Biochemist: The target is a bacterial peptidase M3A/M3B catalytic domain-containing protein.

Its sequence is: MLSYLFNTLVLDHQNDCEVRKFPTPMASRHLANETSAEMVQALMDSVEKHGATVHRYYKLKKRLLGLPSLEDYDRYAPIQGDMPLVSWQDASKLVRESYHALSPEAGKIIDQFFDANWIDAELRPGKRGGAFSSSAIPSVHPYILMSYTGKMRDVSTLAHELGHGLHQYLSRKNGYLQCDTPLTTAETASVFGEMLVFKKLLEKYQEPKVRLALLCGKLEDSFATVFRQVVLTRFEQKMHKARKEEGELSSERFNTLWAEANQPMFGDSVNLSENYGYWWSYIGHFIHVPFYCYAYSFGELLVFALVQKYEQEKESFVPKYMDLLSRGGSESPVDLLARMNIDLNDPGFWELGLKLLDRMVTEVEELATQLGK

The starting minibinder is: HHVREFLEQFDNPDLREALADLLERFRDRDIDVEEAVEIFYEIFDRYGDHHYRREFFRAEDFFFDFLAHYGH

Co-folded model of the target and the binder:
Amino acid sequence: MLSYLFNTLVLDHQNDCEVRKFPTPMASRHLANETSAEMVQALMDSVEKHGATVHRYYKLKKRLLGLPSLEDYDRYAPIQGDMPLVSWQDASKLVRESYHALSPEAGKIIDQFFDANWIDAELRPGKRGGAFSSSAIPSVHPYILMSYTGKMRDVSTLAHELGHGLHQYLSRKNGYLQCDTPLTTAETASVFGEMLVFKKLLEKYQEPKVRLALLCGKLEDSFATVFRQVVLTRFEQKMHKARKEEGELSSERFNTLWAEANQPMFGDSVNLSENYGYWWSYIGHFIHVPFYCYAYSFGELLVFALVQKYEQEKESFVPKYMDLLSRGGSESPVDLLARMNIDLNDPGFWELGLKLLDRMVTEVEELATQLGK
Amino acid sequence: HHVREFLEQFDNPDLREALADLLERFRDRDIDVEEAVEIFYEIFDRYGDHHYRREFFRAEDFFFDFLAHYGH
Repeated sequence: MLSYLFNTLVLDHQNDCEVRKFPTPMASRHLANETSAEMVQALMDSVEKHGATVHRYYKLKKRLLGLPSLEDYDRYAPIQGDMPLVSWQDASKLVRESYHALSPEAGKIIDQFFDANWIDAELRPGKRGGAFSSSAIPSVHPYILMSYTGKMRDVSTLAHELGHGLHQYLSRKNGYLQCDTPLTTAETASVFGEMLVFKKLLEKYQEPKVRLALLCGKLEDSFATVFRQVVLTRFEQKMHKARKEEGELSSERFNTLWAEANQPMFGDSVNLSENYGYWWSYIGHFIHVPFYCYAYSFGELLVFALVQKYEQEKESFVPKYMDLLSRGGSESPVDLLARMNIDLNDPGFWELGLKLLDRMVTEVEELATQLGK
Repeated sequence: HHVREFLEQFDNPDLREALADLLERFRDRDIDVEEAVEIFYEIFDRYGDHHYRREFFRAEDFFFDFLAHYGH
């Protein structure tokens, strides 16, 4: 039933590409994301080449959970242990210190969010759920709405929203163009802010169990964003190619293509059940928004590469980063990053973020050894 | 499957209630797989915030495992 739907969706997309003169199935997505086939190929190939980092993590997670094998449905099973609660005062201090360590300018801006009460963080009845940052008009300061409960996740949420707040504040001189930022770069400031604060969390909490939980959570979220979204996009490429070359595809053929796309990420580190073989049929993006998913991997690895450049270049990186934020959505991703001497077509650029993830896996392995695991 | 533990990760009570209702309706066979998938994505379009895409990716993985468990 769903194989019929997917065969029809692929054919309809191919026909639309012919009418609109797009040379490849992905061309319209690259235009919308302000990317290129060359950039996306460099990204996806780099990610798939680093599957061993993910395999090492899942092998370790199997041991941490005490399982004889790690099944696909075990991938997000929690690592046991109580996480400390973080008071609003401690979170405020941590986040302020993180941004002050980045730069005095950034720190002063973040201080205004706290000191001028631009953050509504109180949990109360009738309050809108979720968290967000708002920047509607240049004459109105940014503000943040969230519900702070003291969980470690809330510290990360606060860091994320303040990253948006900083970006909105700095780009006010450029007007309202933030809402037109492509998906590939929309999260740059927010995810960079998360990483600044995450490093401070690791400095603050030295207990091996707490550090292990922090790192495992970050790694699992990053694998879902960096690696899994490449798996989804690679499956779409395989599906479109196969449909064009072979005609109508069976469900078994879709399952085979799905298994092939998953192989680099999982190898033999996770047992993918027969049920997992049908997951391609559940993914709403394949139905509604062809080739949407790679942008998530692009955006996260971009930030991880920027974090690595910050670690390498120290103070000399900071003016370039602050300038990037002040330009908002005024320029393409290519032009913005060229000002930082970054070539998005260079596979070596994408390697920076992948190496960061690999070092985090090494740190988790070391912590597990300290805990006798 | 740990439905309550999954739902507790979302601090939006409307989102939690909508997801709980969806999961119950599918388990009880009130809706089929195609309907359940559409409703899932509508819930996150309505109540979700793209700023929290990582919670969304975890939610997809849980939901797909739930569909596989109760859809056969």

Structural biologist: All the structures and binding effects we discuss are computed, not measured.

Biochemist: True or false: V3A, H51S and R54H together strengthen binding.

Structural biologist: False; predicted binding is essentially unchanged. The binder's S51 gains hydrogen bonds to target A131, H160 and E161, while position 54 trades salt bridges with target E194 and E300 for hydrogen bonds to T225 and E300. These effects may cancel. Position 3 has no lasting contact either way. The starting design remains the running best.

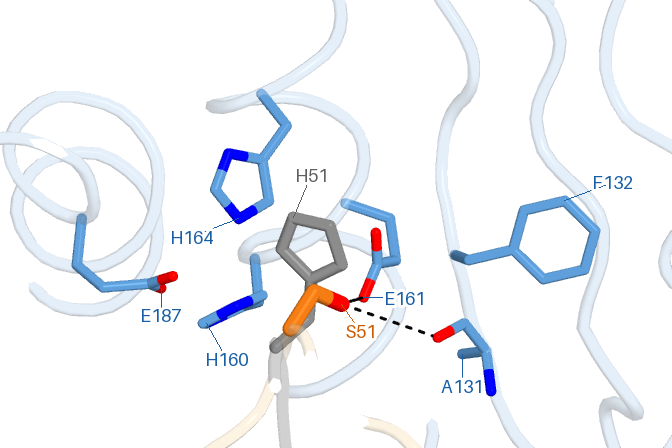
H51S near target A131, H160 and E161, with the old side chain gray, the new one orange and target residues blue. In every panel, a dashed line is a polar contact in that particular model; the text goes by what most predictions agree on, which may be fewer bonds.

Biochemist: Is the Y52L, F64W, A68Y mutant a weaker or stronger partner?

Structural biologist: Far weaker, the predictions suggest, so it is dropped. Originally, the binder's F64 rests against target W279, Y282 and I283, and its A68 against target N275. Larger rings may not fit there, but the mutant cannot be placed reliably, so the cause is uncertain.

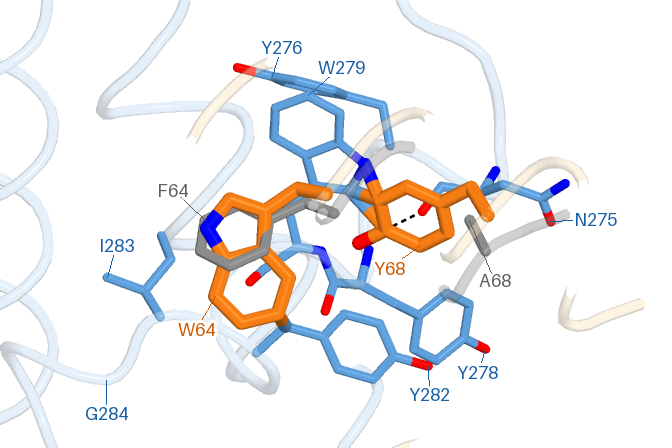
F64W and A68Y near target N275, W279, Y282 and I283.

Biochemist: Do D49G and R53Y make the association less stable?

Structural biologist: No, the modelled association becomes more stable, and this is the new running best. The binder's Y53 keeps arginine's contact with target Y296 and adds E187, so a ring may fill that space better. Position 49 only grazes the target before and after. The binder's first helix also gains contacts with target D74, A77 and P78. Neither change can be credited alone.

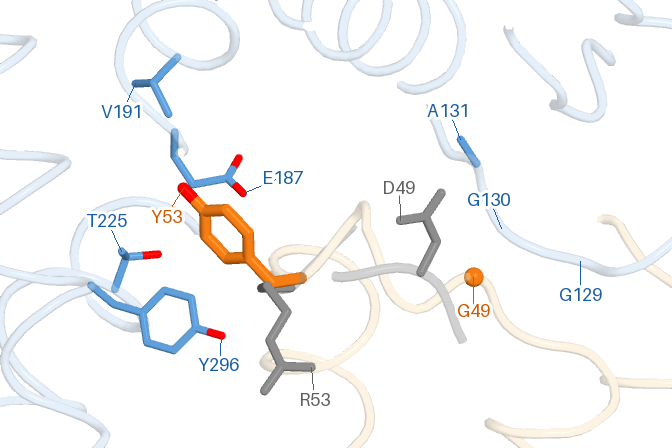
R53Y and D49G near target G130, A131, E187 and Y296.

Biochemist: Which direction does binding move with E8A and F10L?

Structural biologist: Nowhere; the prediction stays about flat, and neither is kept. Binder position 8 bonds to target K151 through its backbone, which alanine can do too. Position 10 makes no persistent contact with either side chain.

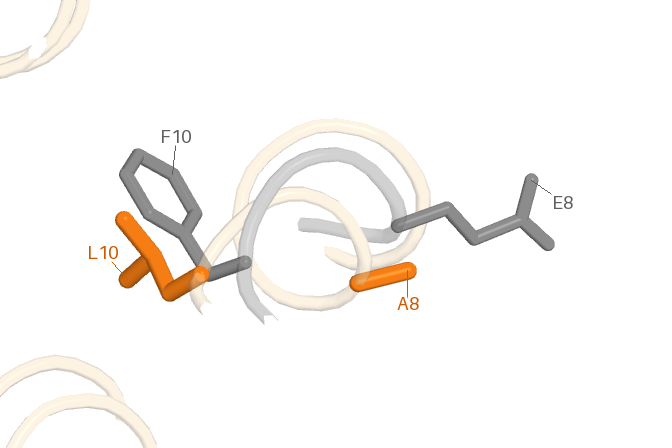
E8A and F10L, with no target residue near enough to show.

Biochemist: True or false: Q9H, L67D and H72L strengthen binding.

Structural biologist: False; predicted binding gets much weaker, and the running best stands. Beforehand, binder Q9, L67 and H72 meet target R153, Y282 and N275, respectively. Aspartate is probably a poor substitute for leucine against an aromatic ring, but there is no dependable model of this complex to check.

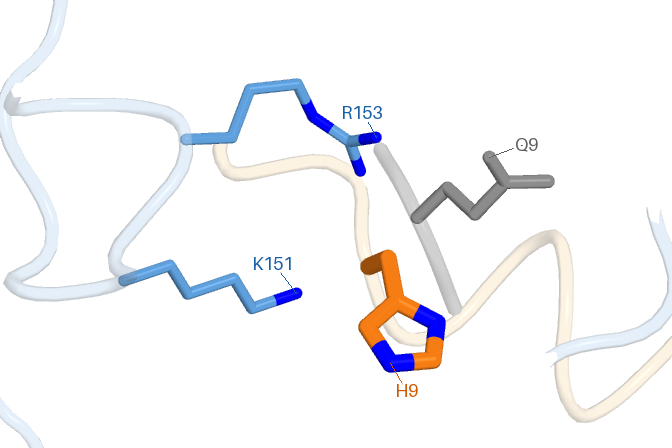
Q9H near target K151 and R153, with the mutant overlaid on the earlier design's pose.

Biochemist: Do D28N and Y52D give a weaker or stronger partner?

Structural biologist: Apparently neither, by the prediction, so both are left behind. Binder position 28 has no regular contact either way. Y52D gives up packing against target T157 and H160, which suggests that this tyrosine contributes little.

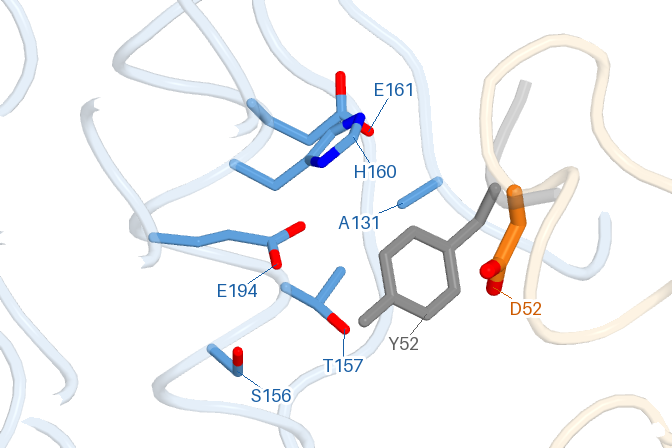
Y52D near target T157, H160 and E161.

Biochemist: Do D11S, G49S and D65S destabilize the association?

Structural biologist: No, it is predicted to become far more stable, and all three join the running best. Binder D11 and D65 form salt bridges with target K151 and R75, but also sit beside the target's acidic D154 and D72. Serine plausibly relieves that repulsion while staying polar: S11 hydrogen-bonds to target T149 and D154, and S65 to target R75. The binder's S49 also settles against target G130 and bonds to the backbone of A131. How the three share the gain is unknown.

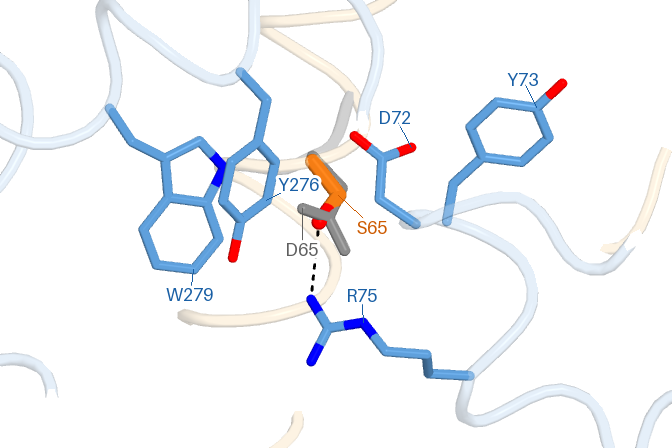
D65S near target D72, Y73, R75 and W279.

Biochemist: Which way does binding go with S11Q and R58N?

Structural biologist: Sharply downward in the prediction, so neither stays. Both positions disengage, and the binder shifts. It loses the hydrogen bonds of its S11, along with the salt bridges from its R58 to target E220 and D221, which a short, neutral asparagine cannot supply.

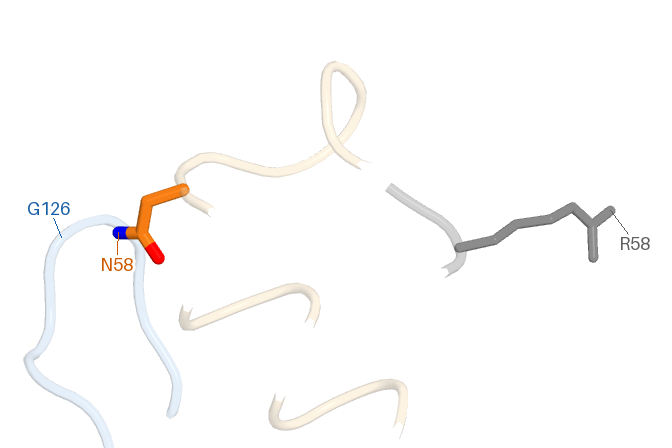
R58N with target G126, the old binder overlaid on the new pose.

Biochemist: True or false: Y41K, F57Y and A68S improve binding.

Structural biologist: False; computed binding is much weaker, and the running best holds. Y41K removes hydrogen bonds to the target backbone at Y282 and G284. F57Y loses contact with target A224 and T225, perhaps because the added hydroxyl displaces the ring. The binder's S68 gains a hydrogen bond to target W279, apparently too little to compensate.

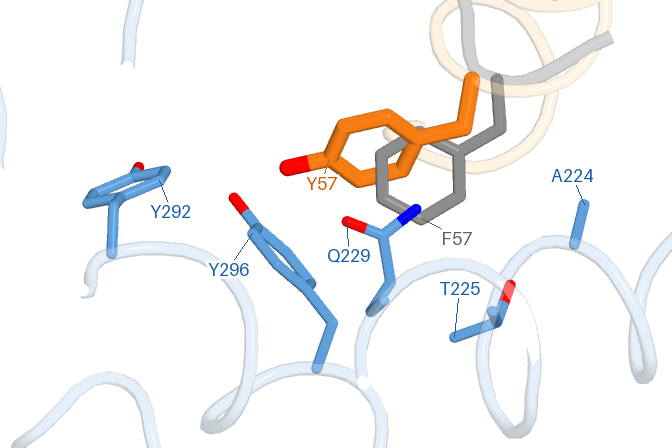
F57Y near target A224, T225, Q229 and Y296.

Biochemist: Is the Y41F, G48T, R58W mutant weaker or stronger?

Structural biologist: Much weaker, it appears from the modelling, and it is discarded. The binder's F41 still touches target G284 but lacks the hydroxyl for those backbone bonds. Its W58 still lies against target Y76 but cannot form arginine's salt bridges. Position 48 remains marginal to the interface.

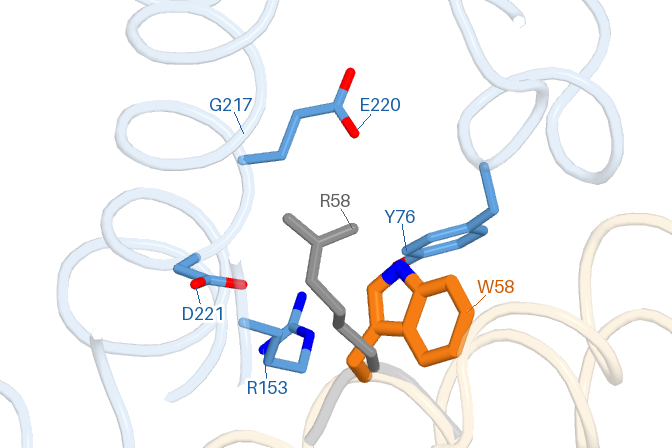
R58W near target Y76, E220 and D221.

Biochemist: Do Y47N, E55T and S65N make the complex less stable?

Structural biologist: Yes, predicted stability falls, so none is carried forward. Binder position 47 keeps its backbone bond to target G129 but loses the one to G130, while position 55 has little contact to lose. The binder's N65 bonds to target D72 and W279 instead of R75, and its first helix loses contact with target Y76 and A77. Any of these losses could contribute.

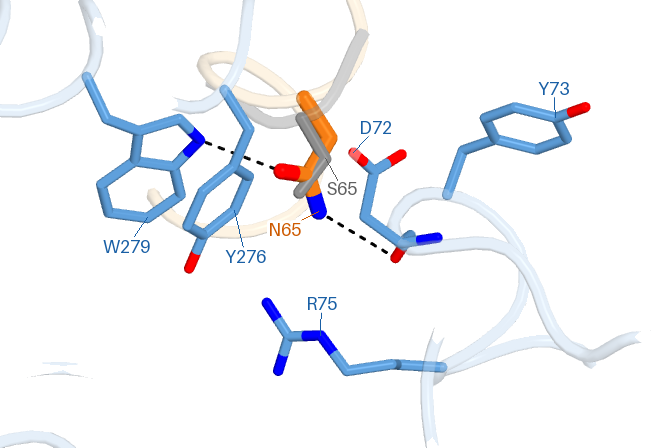
S65N near target D72, R75 and W279.

Biochemist: Where does binding move with E5L and R58Y?

Structural biologist: Downward, as predicted, leaving the running best in place. Binder position 5 touches target P78 either way. The binder's Y58 retains contact with target Y76 but loses the hydrogen bond to G217 and the salt bridges to E220 and D221, which seems the likelier cause.

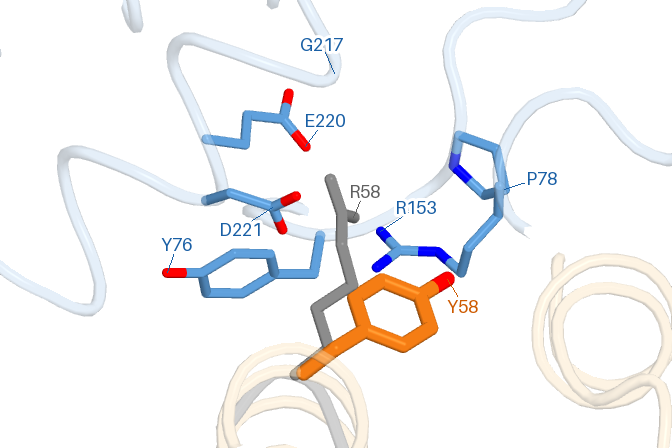
R58Y near target Y76, G217, E220 and D221.

Biochemist: True or false: S11R and L67T strengthen binding.

Structural biologist: False; binding is expected to be far weaker, and neither is adopted. The binder's long R11 reaches target R153 and T157 instead of T149 and D154, while L67T loses contact with target Y282. The binder also repositions, and either change could be responsible.

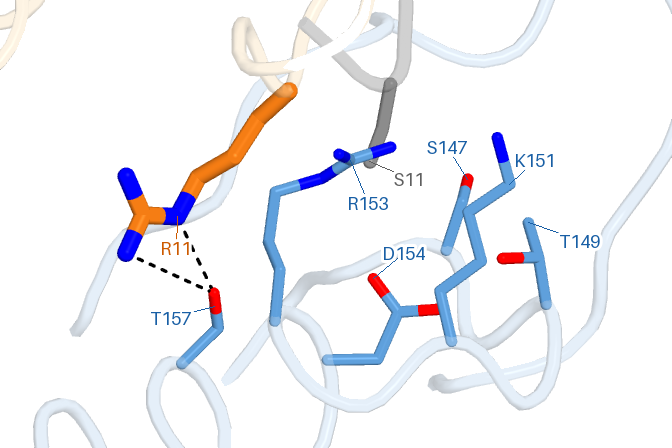
S11R near target T149, R153, D154 and T157.

Biochemist: Which design is best overall?

Structural biologist: The one carrying D11S, D49S, R53Y and D65S, predicted to bind far better than the start.

Its sequence is: HHVREFLEQFSNPDLREALADLLERFRDRDIDVEEAVEIFYEIFDRYGSHHYYREFFRAEDFFFSFLAHYGH

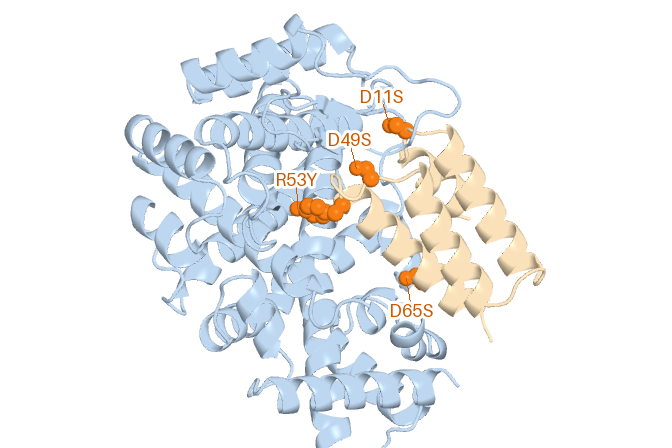
The whole final complex, with the target pale blue, the binder pale orange and side chains that differ from the start as orange spheres.

Biochemist: What does this target want from a binder?

Structural biologist: The predictions favor an interface built on the binder's fourth helix. Its aromatic Y53 and F57 meet the target around Y296, and its F64 and L67 around Y282. Its R54 and R58 pair with target acids, and its D61 with target R75 and R228. Elsewhere, the binder's Y41 offers a hydroxyl to the target backbone, and small, neutral serines suit binder positions 11, 49 and 65.

The predictions argue against acids beside target D154 and D72, long side chains at binder position 11, polar replacements for its L67, and giving up its Y41 or R58. Because every mutant combines changes, each of these preferences remains an inference.